# Side-chain changes in a minibinder against a Vibrio bacteriophage CI repressor

The target was the bacteriophage CI repressor from Vibrio.

Target sequence: MNNLETQKREFNPKIKEQICGLGERLRIAIAPMSQRAFAKAWKGAGSFVSINNYVNGKSTPGIHDLIAIAQLANEDILWLLTGQNYTDNHWLQSNQCVELCLDDAMSPTLSINTPVVLEKLTPDSHLPNGIYCLESSQGRIFRRLQWDEEKQGFWLLCDNERYKPQLCQSPQVVGKAISALSPIT

Starting binder sequence: MVIDVRNAKPQEDAIVYVLYKGKWVQGGARLLRPNLLRLSWFDEEEEKLVKVLAEYRDGEWFRVDQ

Predicted starting complex, target first:
Amino acid sequence: MNNLETQKREFNPKIKEQICGLGERLRIAIAPMSQRAFAKAWKGAGSFVSINNYVNGKSTPGIHDLIAIAQLANEDILWLLTGQNYTDNHWLQSNQCVELCLDDAMSPTLSINTPVVLEKLTPDSHLPNGIYCLESSQGRIFRRLQWDEEKQGFWLLCDNERYKPQLCQSPQVVGKAISALSPIT
Amino acid sequence: MVIDVRNAKPQEDAIVYVLYKGKWVQGGARLLRPNLLRLSWFDEEEEKLVKVLAEYRDGEWFRVDQ
Repeated sequence: MNNLETQKREFNPKIKEQICGLGERLRIAIAPMSQRAFAKAWKGAGSFVSINNYVNGKSTPGIHDLIAIAQLANEDILWLLTGQNYTDNHWLQSNQCVELCLDDAMSPTLSINTPVVLEKLTPDSHLPNGIYCLESSQGRIFRRLQWDEEKQGFWLLCDNERYKPQLCQSPQVVGKAISALSPIT
Repeated sequence: MVIDVRNAKPQEDAIVYVLYKGKWVQGGARLLRPNLLRLSWFDEEEEKLVKVLAEYRDGEWFRVDQ
């Protein structure tokens, strides 16, 4: 039995008291510009006072204004509204998430900045050969796992031959890679 | 590559200042995951937003989206 309350901000139909996080996320989104410059670029639909009130949680932008602000700041409106990033995408199944491949160790199989859909594993899952996202001292990385019966451990293989394999007895698995959005050349 | 950034936090969003083209420039840092930020700031010469992914490693911020 699982619930999502620990992963989500509580939303209330009476929204002003429940969206104080929106103000802070708006402050972050417009920080590359001053609030005055942002209001001016917003083409007069809002004033500096309106932007300042939104950032400080003193008022809430209407939906049309929020969309316009998100577009001008080049930000994700769902993140502004909820604080959640694209890894909580609604089209994913509940045991899936998205992680970016941040190095070239799995090139050409996974290029840098490739979004990869992960399937989370159950605690007793066997780790068949495949590509996995792992926790490491370098952050989250992608490696091809291969069981070695003689050494009783997993080889962490890199598809990029410039990288050396590493033997790991109990890799800290985030999930198994099942899909990727690779660039088309 | 190390990014010279101030006020960046490895576990939360923040307003930051990035050393860029010889000047400290105000920007925003959006936390994507623990130790991973998307930094954004304005390039006055090109008149556009610059967006960079930065990962926190051993007390420093490294650009990881090149």

All structures and binding effects described here were predicted by computation, and none was measured.

## 1. Lys51 to Ala

Changing Lys51 to Ala, in the binder's fourth strand, gave a variant that ranked higher than the starting design. The lysine had rested against target Asn74 and hydrogen-bonded to its backbone, whereas alanine made no lasting contact. Binder Arg38 took over the bond, and binder Arg30 settled against target Glu75, suggesting that the shorter side chain left room for the arginines. This variant became the template for subsequent changes.

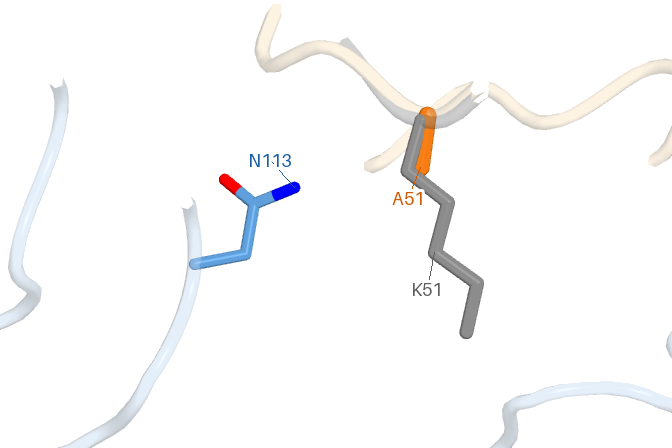
Lys51 to Ala near target Asn113, with the old binder overlaid on the new pose (old side chain gray, new orange, target residues blue). Dashes in these pictures mark polar contacts in a single prediction; the text counts only contacts that most of the models share.

## 2. Asp13 to Val

In a binder loop, Asp13 to Val made binding far less likely, by the model. Aspartate had lain against target Ile28, and although valine might seem a natural partner for isoleucine, the variant could not be placed reliably. The loop may have needed aspartate to hold its shape. The template was kept.

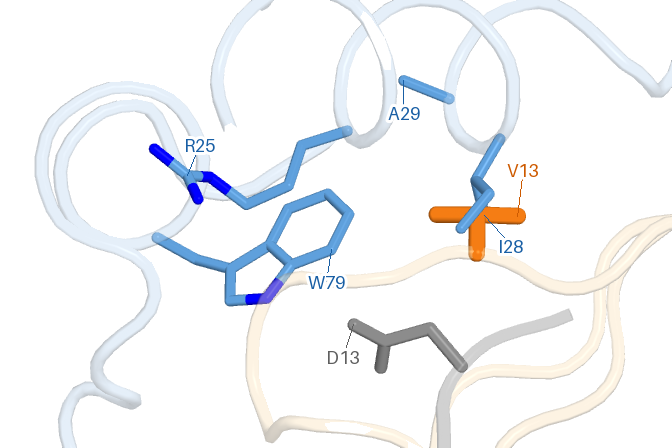
Asp13 to Val, overlaid on the earlier pose, with target Arg25, Ile28, Ala29 and Trp79.

## 3. Leu32 to Ile

Leu32 to Ile, in the binder's second strand, left the ranking about the same. Leucine had only grazed target Asn85, Tyr86, Thr87 and Leu100. Isoleucine formed a backbone hydrogen bond to Asn85, but this brought no evident advantage, and leucine stayed.

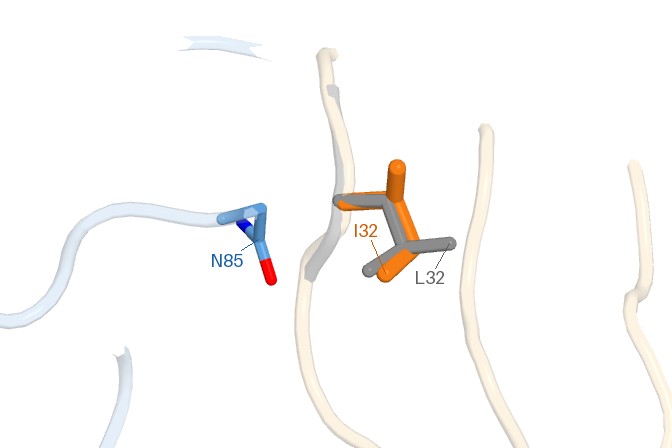
Leu32 to Ile beside target Asn85, with the old binder overlaid on the new pose.

## 4. Gln26 to Arg

Gln26 to Arg, in the same strand, was expected to hurt binding. Glutamine had hydrogen-bonded to the backbone of target Ala31. Arginine kept that bond, leaned against Ala31 and also bonded to the backbone of target Met33, so the contacts did not explain the decline. The change was dropped.

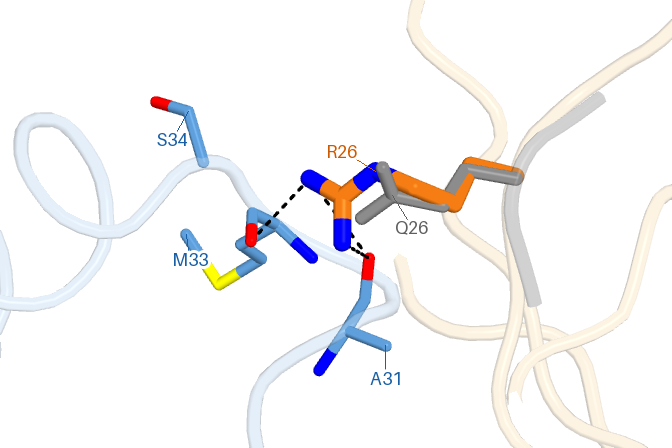
Gln26 to Arg with target Ala31, Met33 and Ser34.

## 5. Arg30 to Glu

With Arg30 changed to Glu in the second strand, the binder ranked far lower. Arginine had lain against target Glu75 and Trp79, forming a salt bridge with Glu75 and a hydrogen bond to target Asn85. No dependable pose emerged with glutamate, probably because charge reversal turned attraction into repulsion. Arginine was retained.

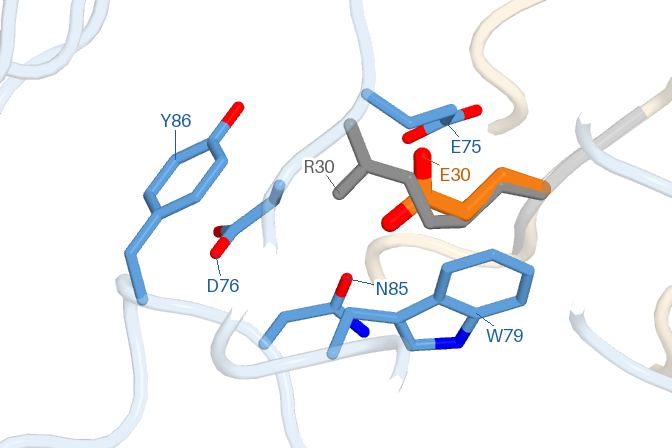
Arg30 to Glu, overlaid on the earlier pose, with target Glu75, Asp76, Trp79 and Asn85.

## 6. Asp13 to Asn and Ala14 to Leu

Together, Asp13 to Asn in the loop and Ala14 to Leu in the first strand were expected to hurt greatly. Aspartate had contacted target Ile28, which alanine only brushed, and the variant's placement was uncertain. Either the lost charge or the added bulk could have been responsible. Neither change was kept.

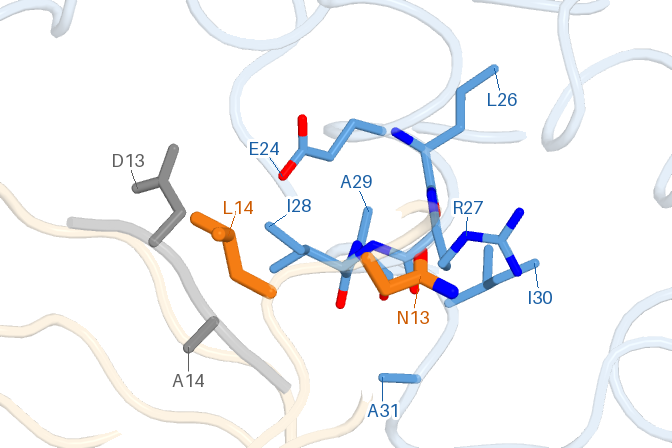
Asp13 to Asn and Ala14 to Leu, overlaid on the earlier pose, with target residues including Arg27, Ile28 and Ala31.

## 7. Leu31 to Pro

Leu31 to Pro, in the second strand, ranked far below the template and was discarded. The leucine backbone had hydrogen-bonded to target Asn85, whereas the variant yielded no trustworthy complex. Proline lacks an amide hydrogen and fits poorly into strands, so it plausibly disturbed both the bond and the local fold.

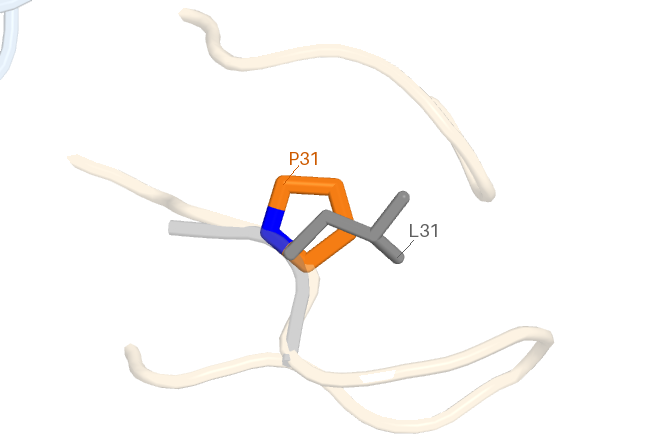
Leu31 to Pro, overlaid on the earlier pose, with no target residue near enough to draw.

## 8. Ser40 to Val

The model rated Ser40 to Val, in the third strand, far less likely to bind. Serine had made only glancing contact with target Pro32, yet with valine the binder had no reliable position. The site may have had little room for a branched side chain. Serine remained.

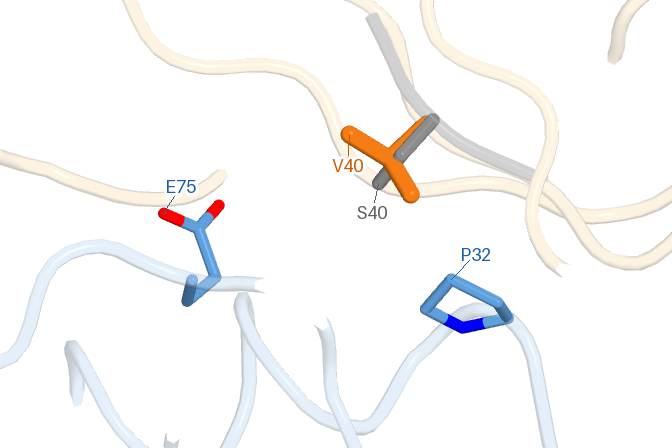
Ser40 to Val, overlaid on the earlier pose, with target Pro32 and Glu75.

## 9. Phe42 to Trp and Leu49 to Ile

Phe42 to Trp in the third strand, combined with Leu49 to Ile in the fourth, was expected to help. Both original residues had rested on target Pro32, and leucine also on target Ala73. Their replacements kept these contacts and both reached target Met33, while isoleucine added packing and a backbone hydrogen bond with target Asn74. Fuller coverage of this largely nonpolar patch probably explained the gain, although neither change could be credited alone. The variant became the template.

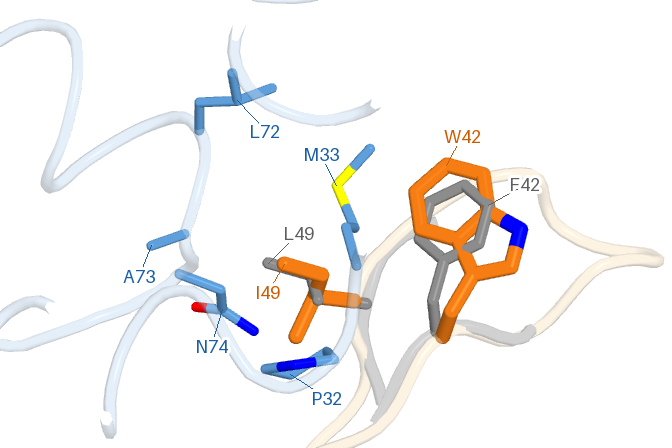
Phe42 to Trp and Leu49 to Ile with target Pro32, Met33, Ala73 and Asn74, the old binder overlaid on the new pose.

## 10. Trp41 to Tyr

Trp41 to Tyr, in the third strand, was predicted to make little difference. Either ring merely skimmed target Pro32, and new packing between binder Gln26 and target Ala31 gave no clear benefit. The template was unchanged.

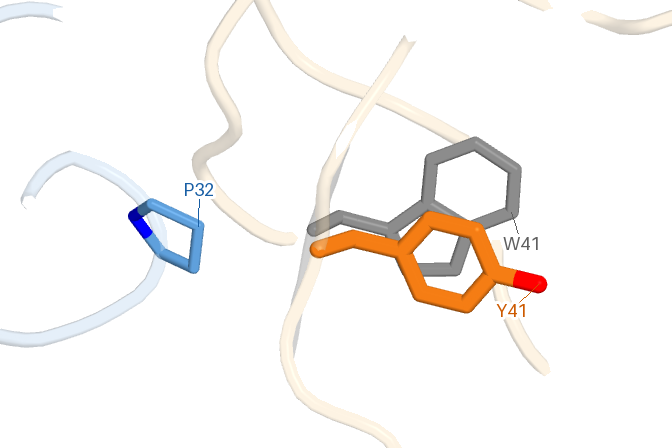
Trp41 to Tyr beside target Pro32.

## 11. Ala14 to Gly and Leu53 to Tyr

Pairing Ala14 to Gly in the first strand with Leu53 to Tyr in the fourth made binding more likely, by the model. Glycine, like alanine, scarcely met target Ile28. Leucine had grazed target Leu100, Leu102 and Asn113, whereas tyrosine hydrogen-bonded to target Asp88 in a shifted pose that also brought binder Leu32 against Asp88. The new contacts pointed to tyrosine, but glycine might have eased the shift. Both changes entered the template.

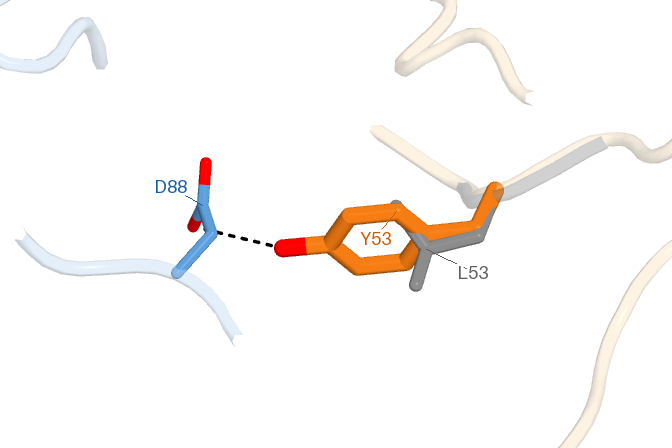
Leu53 to Tyr beside target Asp88, with the old binder overlaid on the new pose.

## 12. Ile49 to Gln

Ile49 to Gln, in the fourth strand, ranked far lower. Isoleucine's packing across target Pro32, Met33, Ala73 and Asn74 gave way to a hydrogen bond with the Ala73 backbone. The pose moved, and binder Arg30 and Leu32 lost their respective salt bridge and packing with target Asp88. A polar amide appeared to be a poor substitute for nonpolar coverage, and isoleucine stayed.

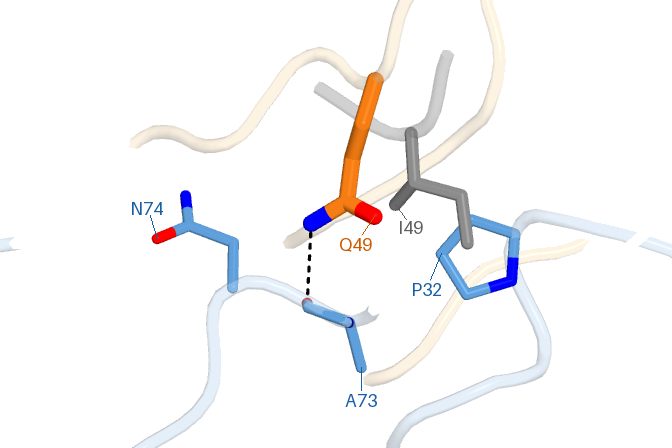
Ile49 to Gln with target Pro32, Ala73 and Asn74, the old binder overlaid on the new pose.

## 13. Tyr53 to Phe

Changing Tyr53 to Phe, in the same strand, left the binder about as likely to bind, by the model. Without the hydroxyl, the hydrogen bond to target Asp88 disappeared, and the ring lay against target His90 and Trp91. Aromatic packing may have compensated for the lost bond. The template kept tyrosine.

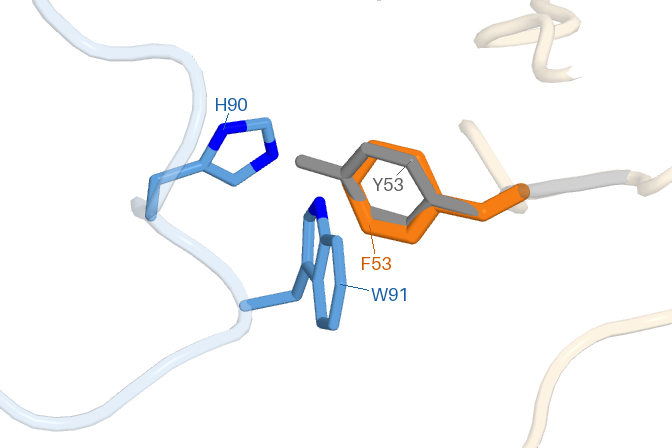
Tyr53 to Phe with target His90 and Trp91, the old binder overlaid on the new pose.

## 14. Ser40 to Glu

Ser40 to Glu, in the third strand, was expected to hurt severely. Where serine had lightly touched target Pro32, glutamate put a negative charge near target Glu75. In the altered pose, binder Leu32 moved from target Asp88 to Asn85, binder Arg30 lost its bridge to Asp88, and binder Ile15 left target Ala31. Taken with the valine variant, this suggested a need for a small residue, with repulsion an added cost here. The change was rejected.

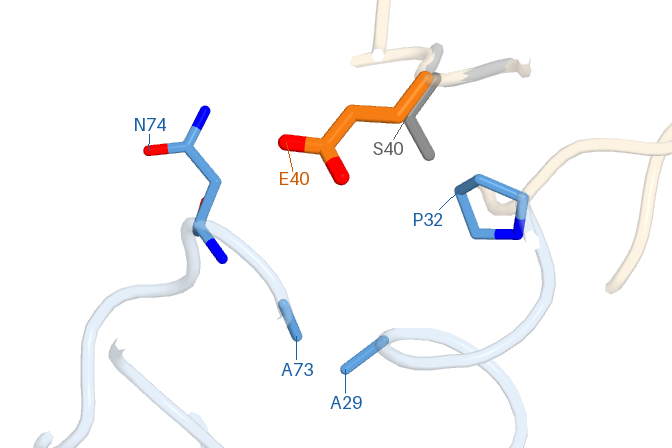
Ser40 to Glu with target Ala29, Pro32, Ala73 and Asn74, the old binder overlaid on the new pose.

## 15. Ile15 to Val and Arg30 to Tyr

A variant carrying Ile15 to Val in the first strand and Arg30 to Tyr in the second ranked far lower. Isoleucine had rested on target Arg27 and Ala31, and arginine had formed salt bridges with target Glu75 and Asp88. No convincing pose remained. Loss of the positive charge was a likely cause, consistent with Arg30 to Glu, although the shorter valine may have contributed. The template stood.

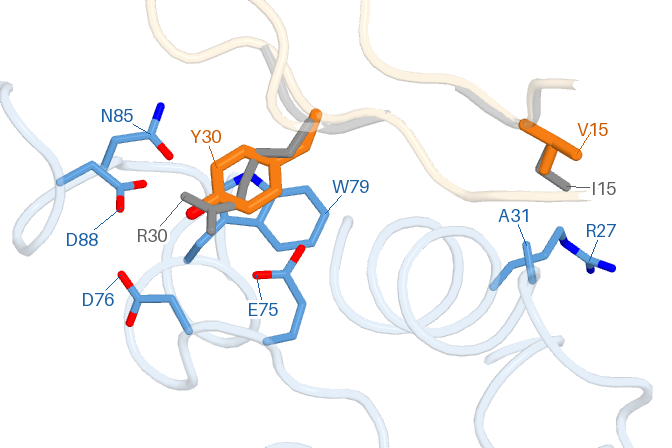
Ile15 to Val and Arg30 to Tyr, overlaid on the earlier pose, with target Arg27, Ala31, Glu75, Trp79 and Asp88.

## 16. Trp42 to Tyr and Ile49 to Thr

Trp42 to Tyr and Ile49 to Thr, in the third and fourth strands, together made predicted binding less likely. Tyrosine preserved the contacts with target Pro32 and Met33, while threonine kept most of isoleucine's but lost Met33. As the pose shifted, binder Arg30 and Leu32 parted from target Asp88. New packing of Leu32 with target Asn85, and of binder Tyr53 with target Leu100 and Asn113, apparently did not compensate. Reduced nonpolar bulk may have been the cause, and neither change was adopted.

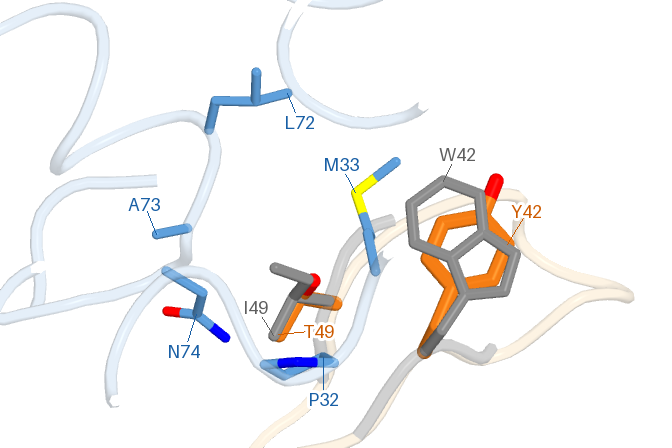
Trp42 to Tyr and Ile49 to Thr with target Pro32, Met33, Ala73 and Asn74, the old binder overlaid on the new pose.

## The resulting design and the target's preferences

Variant 11 was the best overall, carrying Ala14 to Gly, Phe42 to Trp, Leu49 to Ile, Lys51 to Ala and Leu53 to Tyr. It ranked far higher than the starting design, and its interface was predicted with confidence.

Final binder sequence: MVIDVRNAKPQEDGIVYVLYKGKWVQGGARLLRPNLLRLSWWDEEEEKIVAVYAEYRDGEWFRVDQ

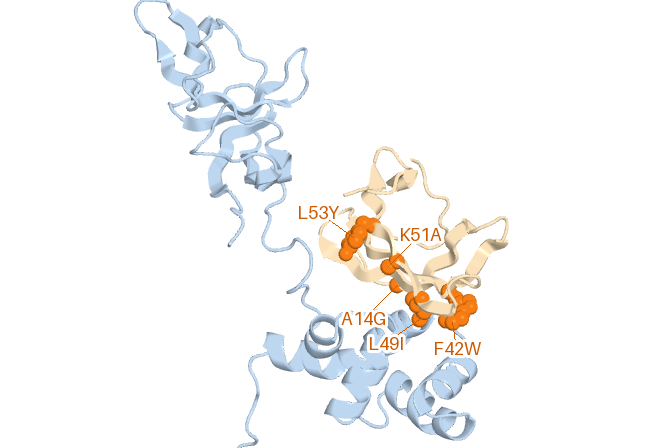
The whole final complex, with the target pale blue, the binder pale orange and side chains that differ from the start as orange spheres.

The predictions favored a binder that combined positive charge with nonpolar coverage. Binder Arg30 bridged target Glu75 and Asp88 while lying against target Trp79, and binder Arg38 engaged Glu75 and the backbone of target Asn74. A large aromatic residue at binder position 42 and a branched hydrophobic one at 49 covered the patch around target Pro32 and Met33, with binder Ile15 and Gln26 meeting target Ala31 nearby. The backbone of binder Leu31 bonded to target Asn85, and binder Leu32 lay against Asp88. Elsewhere on the binder, tyrosine and phenylalanine served about equally at 53, and small residues were favored at 40 and 51.

The predictions disfavored replacing binder Arg30 or Asp13, enlarging Ser40, or placing proline at 31, arginine at 26 or a polar side chain at 49.